Designing a minibinder against an actinomycete metallo-hydrolase

The target is an MBL fold metallo-hydrolase from Actinomycetes.

Target sequence: SGRALLADVPLTLTTPSGAGRLGGTARPLEDWESIELDRPGGGTITVTGVPALHGPGAREDLEPVVGEVVGFVLSGDGLPTVYVSGDNAQLPLVREIADRFGPVDTAVLFAGAVRTPVLDRALLTLDSAQAAEAARTLGARRVVPVHFDSWAHFTEGREQLVDAFTAAGLIDRVELA

Starting binder sequence: MIRFHIFVENQLAEVADFPSLEEGERRASARAMELMRELRRRDPLRAVHIVSVLAEDEQGNLVFPVHFIAIRLEPLPQ

A model of the two together, with the target as the first chain:
Amino acid sequence: SGRALLADVPLTLTTPSGAGRLGGTARPLEDWESIELDRPGGGTITVTGVPALHGPGAREDLEPVVGEVVGFVLSGDGLPTVYVSGDNAQLPLVREIADRFGPVDTAVLFAGAVRTPVLDRALLTLDSAQAAEAARTLGARRVVPVHFDSWAHFTEGREQLVDAFTAAGLIDRVELA
Amino acid sequence: MIRFHIFVENQLAEVADFPSLEEGERRASARAMELMRELRRRDPLRAVHIVSVLAEDEQGNLVFPVHFIAIRLEPLPQ
Repeated sequence: SGRALLADVPLTLTTPSGAGRLGGTARPLEDWESIELDRPGGGTITVTGVPALHGPGAREDLEPVVGEVVGFVLSGDGLPTVYVSGDNAQLPLVREIADRFGPVDTAVLFAGAVRTPVLDRALLTLDSAQAAEAARTLGARRVVPVHFDSWAHFTEGREQLVDAFTAAGLIDRVELA
Repeated sequence: MIRFHIFVENQLAEVADFPSLEEGERRASARAMELMRELRRRDPLRAVHIVSVLAEDEQGNLVFPVHFIAIRLEPLPQ
């Protein structure tokens, strides 16, 4: 999941348990809970915690094994709506989020297709095809894939992302670093 | 020892070992925040910066995923 730093980095947000371990700059956020934060340049932004599950299956079975994760939606008057998936692996959760906040302006998608020995090497984040489907479901005008290269547990990278978004007809919306 | 990986803009940038999860969480997170400040100063107009901290147990499982994300929120120019 993500974190918000109020003064120097706009957002570091995490689950309640993560906030306790990281100290006073982290802000805990439950699913569907919102907070308002002051923007450095004036005005406010609403940050809403949204569901994420770090693997396949039911939350009750997953969280003891892989821990809690959470995603975020950033919104506000006159501001682009931004979805940040966090370490989410489940497309039905993306549909639920899109039903409430869609269409979004920007989707920041963790799309490295993470696999470790846990859960028989199941996907722990979205793979590239799922990231493209998530972007379509969210109606995203801009897609920023993150968390997708340079480590063995990221089992898909830049090439797979480009191929998947091209096949989906969405590559023109993608910003790659 | 618990191994912490720090990723900057989707690239593994630093690896450090700490004697406990608690010490690693504190120190790797502090380092990640320093790196985020440096990224934002270097490229202030980029829409998204991310720095990630991941700890890995002896079997390669993630045990502490924390992501520091800075998002620039401005209306898009026409």

All structures and outcomes described here come from computation, and none from experiment.

The first variant, Leu12His with Gln59Val, ranks about level with the starting design, which remains the running best. The backbone of binder Leu12 hydrogen-bonds to target Ser150, whereas histidine only grazes it. Valine gives up Gln59's faint contact with target Pro117.

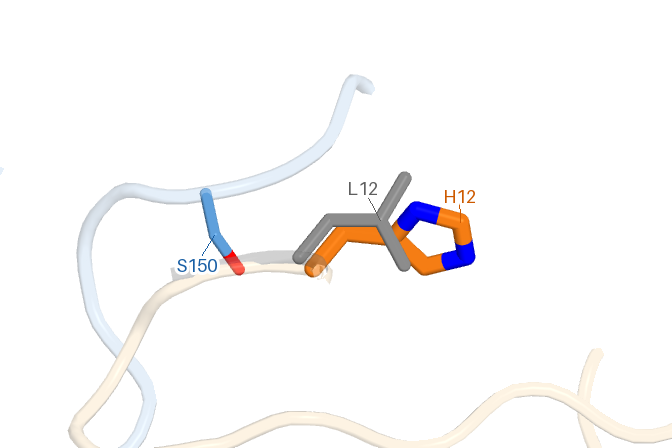
Leu12His beside target Ser150, with the old side chain gray, the new one orange and target residues blue. Throughout, dashed lines are the polar contacts of just the one model drawn; the discussion ignores those that don't recur across predictions.

Ala47Met with Pro65Glu ranks better and becomes the running best. Binder Ala47 hardly reaches target Arg142, but the longer methionine packs against Val82, Thr106 and Arg142. Pro65 only brushes the target, while glutamate hydrogen-bonds to target His54 and His147, despite lying near the like-charged Asp87. Its backbone also bonds to target Thr14 and Thr15, plausibly helped by the amide hydrogen that proline lacks. Either substitution could account for the gain.

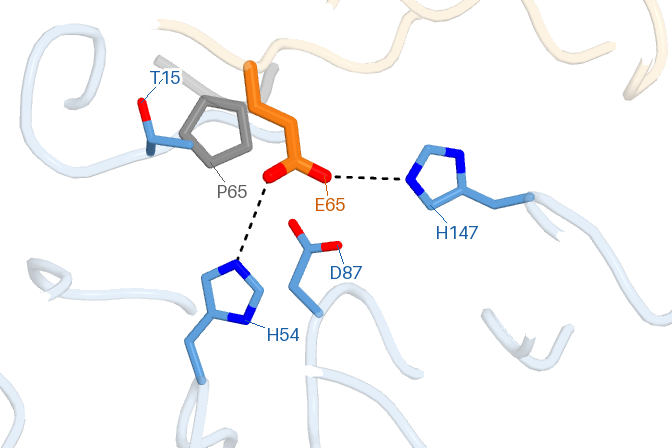
Pro65Glu with target Thr15, His54, Asp87 and His147.

Asp17Glu with Phe68Trp is predicted to be harmless but brings no gain, and is dropped. Neither acid at binder position 17 holds a contact. Phe68 rests on target Thr12, while the bulkier tryptophan merely skims target Leu11.

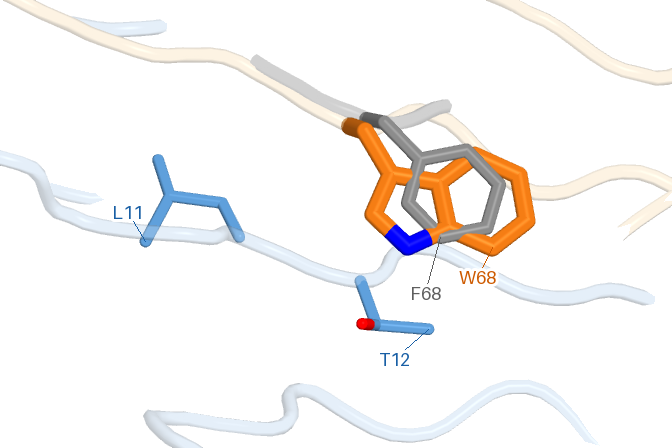
Phe68Trp near target Leu11 and Thr12.

With Gln11Arg and Gln59Asn, computed binding hardly moves, and the running best stands. Arginine trades Gln11's hydrogen bond to target Asp149 for a light touch on Ser150, forming no salt bridge despite its charge. Binder position 59 stays out of steady contact.

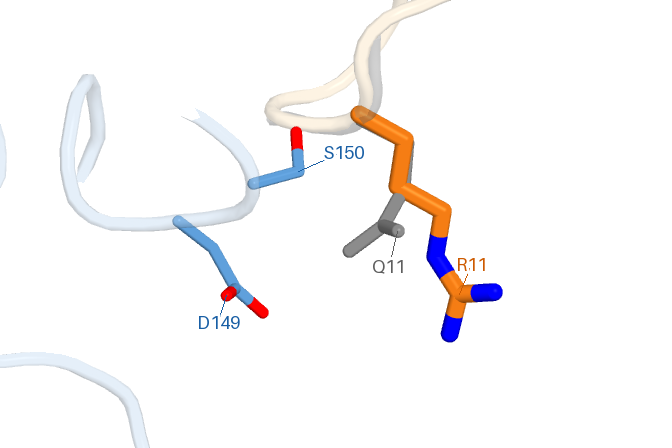
Gln11Arg near target Asp149 and Ser150.

Glu56Ile with Val66Leu ties with the running best and is not kept. Isoleucine still lies against target Trp151 and replaces glutamate's hydrogen bond to His153 with packing. Leucine extends valine's contact with target Thr14 to Thr12, without evident benefit.

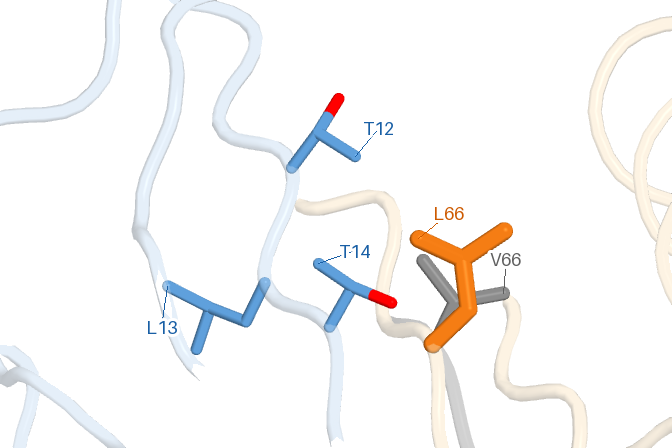
Val66Leu beside target Thr12, Leu13 and Thr14.

Arg46Leu with Arg72Ile ranks far worse and is discarded. Leucine loses Arg46's packing on target Ala177. In the binder's loop at position 72, both residues only brush the target's N-terminal stretch, although arginine comes near the acidic Asp8. Elsewhere, binder Leu12 and Glu65 lose hydrogen bonds. Removing both positive charges may unsettle the interface, but the local contacts do not explain so large a drop.

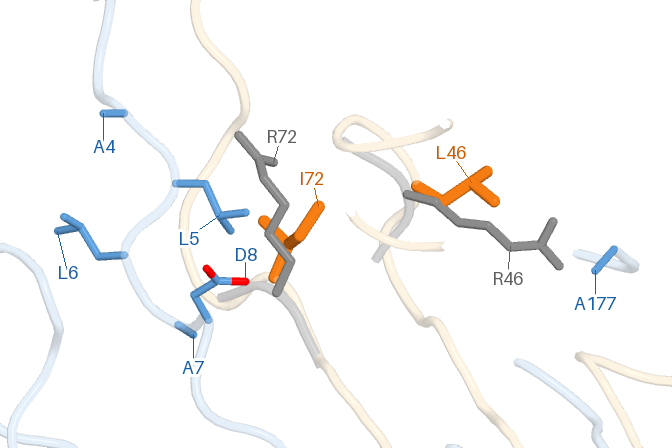
Arg72Ile and Arg46Leu with target Leu5, Ala7, Asp8 and Ala177.

Glu25Pro with Glu65Gln leaves the ranking essentially unchanged, so neither is retained. In the binder's helix, proline packs on target Arg21, where glutamate only grazed Ser17. Gln65 keeps the backbone bond to target Thr14 but loses the links to Thr15, His54 and His147. It also removes the repulsion with target Asp87, which may offset those losses.

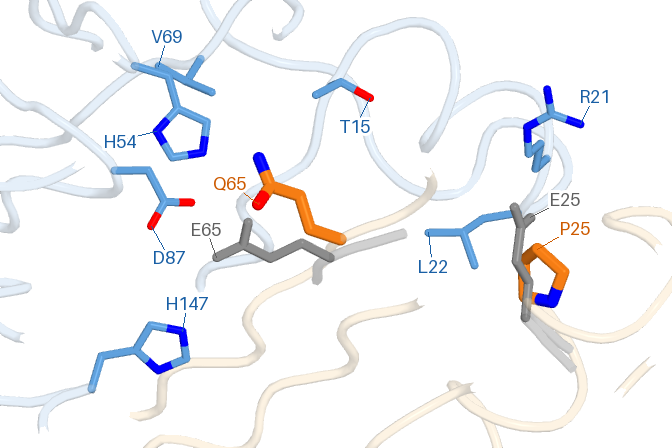
Glu65Gln and Glu25Pro with target Thr15, Arg21, His54, Asp87 and His147.

Computed binding goes down with Glu25Gln and Leu73Phe, and both are rejected. Glutamine loses only a faint contact with target Ser17. Binder Leu73 sits among target Ile45, Leu74, Leu79 and Val82. Phenylalanine keeps these neighbors and adds Pro80, but the backbone bond to target Ala7 disappears. The rigid ring may fit this hydrophobic patch less comfortably than leucine.

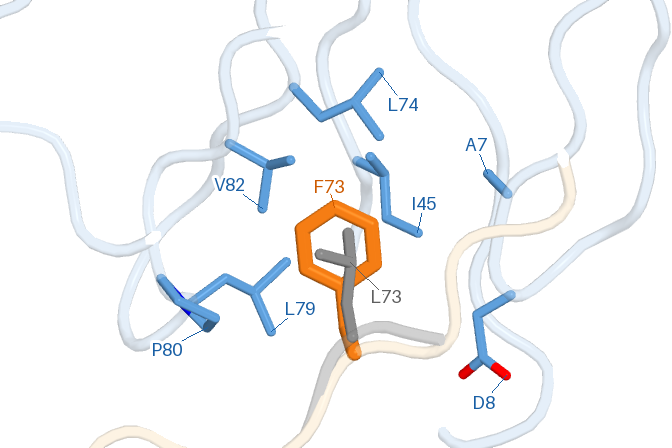
Leu73Phe among target Ala7, Ile45, Leu74, Leu79, Pro80 and Val82.

His5Gln with Arg40Lys performs much like the running best in silico and is set aside. Glutamine loosens histidine's packing on target Trp151, and lysine loses arginine's salt bridge with target Asp8. Neither contact appears essential.

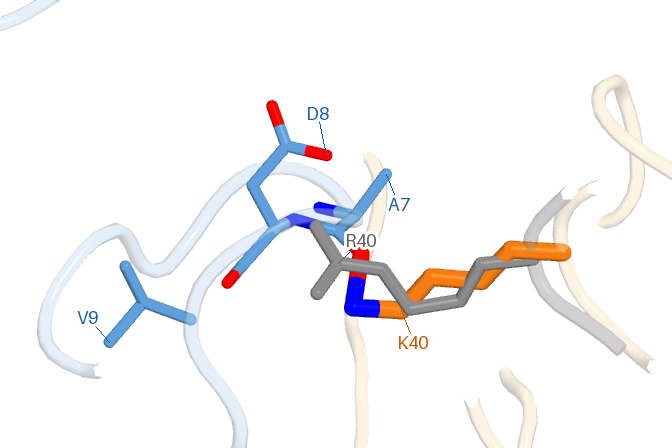
Arg40Lys near target Ala7, Asp8 and Val9.

Arg46Tyr with Met47Ser underperforms in silico, leaving the running best in place. Tyrosine only skims the target's C-terminus, where arginine packed on Ala177. The small serine gives up methionine's packing on target Val82, Thr106 and Arg142. Backbone bonds from binder Glu65 and Ile69 also vanish. The loop probably grips less well, though the cost cannot be assigned to one substitution.

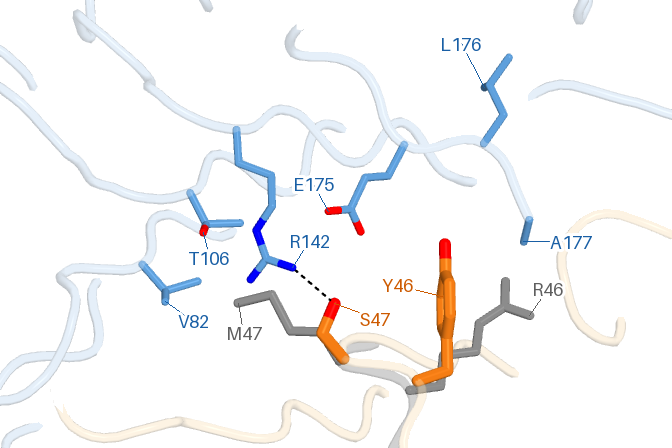
Met47Ser and Arg46Tyr with target Val82, Thr106, Arg142 and Ala177.

Gln11Arg returns alongside Leu62Pro, and the pair ranks no better or worse, so it is not adopted. Arginine again loses the bond to target Asp149, this time approaching the like-charged Arg158. Proline settles on target Thr116, which leucine only brushed.

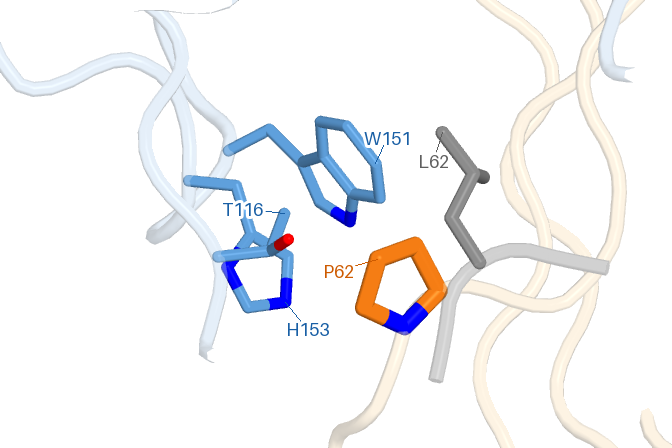
Leu62Pro near target Thr116, Trp151 and His153.

Glu25Arg with Pro75Leu is predicted to be neutral and is left behind. Arg25 loses glutamate's slight contact with target Ser17, while leucine shifts the packing at binder position 75 from target Leu5 to Ala4, apparently an even exchange.

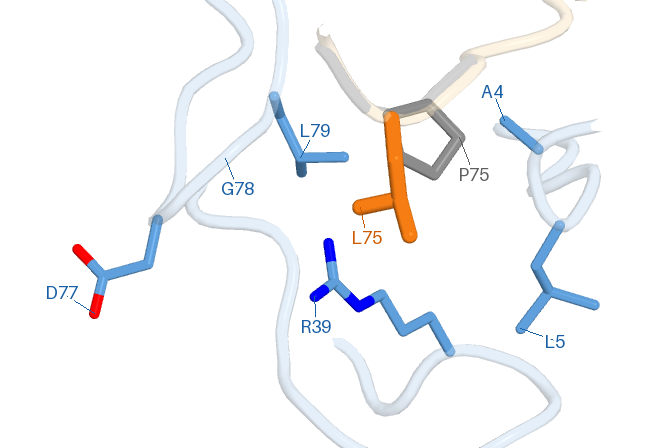
Pro75Leu near target Ala4, Leu5 and Arg39.

Leu45Thr with Gln59Asp makes no appreciable difference to the ranking and is not carried forward. Neither binder loop position contacts the target steadily, before or after, which probably explains the tolerance.

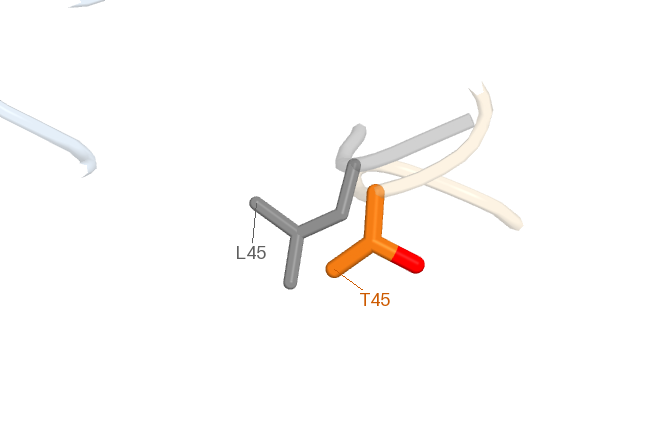
Leu45Thr, with no target residue close enough to be drawn.

Phe7Trp with Leu73Lys is predicted to be very harmful and is rejected. Tryptophan keeps phenylalanine's contact with target Trp151 but exchanges Phe154 for Ser150. Lysine loses target Leu74, Val82 and the backbone bond to Ala7, and now lies against the positively charged Arg39. The whole binder shifts on the target. A charge on this hydrophobic patch is a likely cause, although the larger ring at position 7 may contribute.

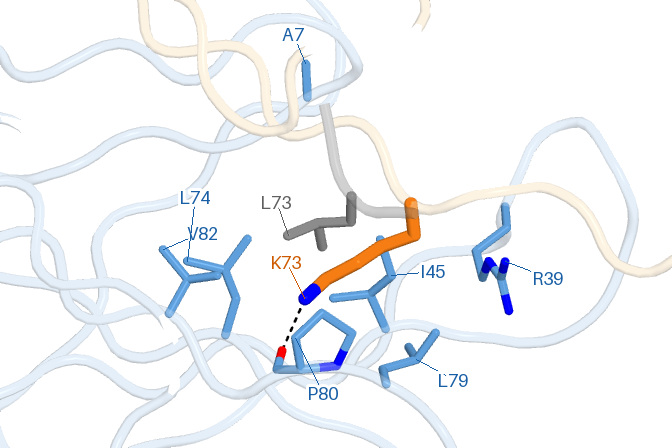
Leu73Lys among target Ala7, Arg39, Ile45, Leu74, Leu79 and Val82.

Computed binding holds steady with Arg46Lys and Met47Asp, and the running best is unchanged. Lysine keeps the positive charge but only grazes target Ala177. Aspartate loses methionine's packing on target Val82 and Thr106 but forms a salt bridge with Arg142. That may supply the compensation that serine could not.

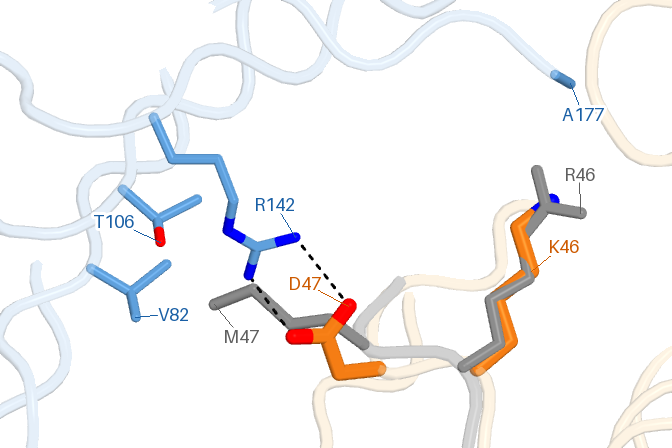
Met47Asp and Arg46Lys with target Val82, Thr106, Arg142 and Ala177.

Glu9Asn with Val66Ala outperforms the running best in silico and replaces it. Asparagine, like glutamate, only brushes target Ala177, and alanine gives up valine's packing on target Thr14. Binder Phe7 gains contact with target Ser150, but Arg46, Glu65 and Ile69 each lose an interaction. The contacts do not explain the improvement.

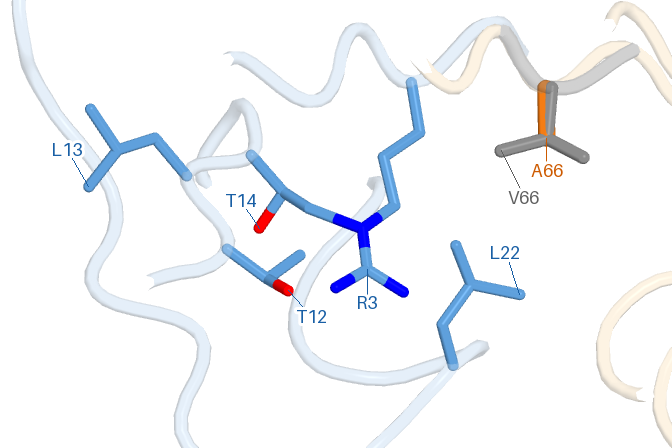
Val66Ala near target Arg3, Thr12, Leu13 and Thr14.

This variant is the overall best. It carries Glu9Asn, Ala47Met, Pro65Glu and Val66Ala, ranks far better than the start, and has a confidently predicted interface.

Final binder sequence: MIRFHIFVNNQLAEVADFPSLEEGERRASARAMELMRELRRRDPLRMVHIVSVLAEDEQGNLVFEAHFIAIRLEPLPQ

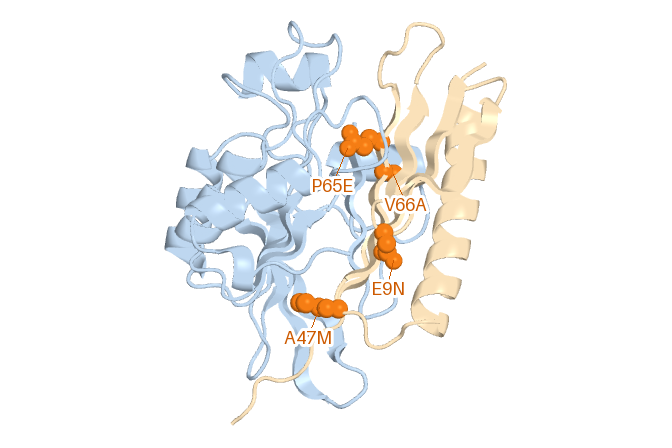
The final complex, with the target pale blue, the binder pale orange and side chains that differ from the start as orange spheres.

The predictions favor a binder whose strands lay hydrophobic side chains across the target. Binder Val48, Ile50, Ile69 and Ile71 cover target Leu74, Val108, Phe110, Val144 and Val146, while Phe7 and Leu54 meet Trp151 and Phe154. Polar partners complete the interface: binder Asn10 bonds to the backbone of target His147, Glu65 to His54 and His147, and His67 to Asp87. Of these binder positions, only 7 and 65 are varied, so the rest are supported by their modelled contacts alone.

Among the residues tried, the predictions favor leucine at binder position 73, against target Ile45 and Leu74. Position 47 suits a side chain that engages target Arg142, through methionine's packing or aspartate's charge. Glutamate or glutamine serves at 65, a small residue suffices at 66, and positions 45 and 59 are tolerant. Since every substitution is tested with a partner, the cautions apply to pairs: avoid lysine at 73 with tryptophan at 7, phenylalanine at 73 with glutamine at 25, tyrosine at 46 with serine at 47, and hydrophobic replacements for both Arg46 and Arg72.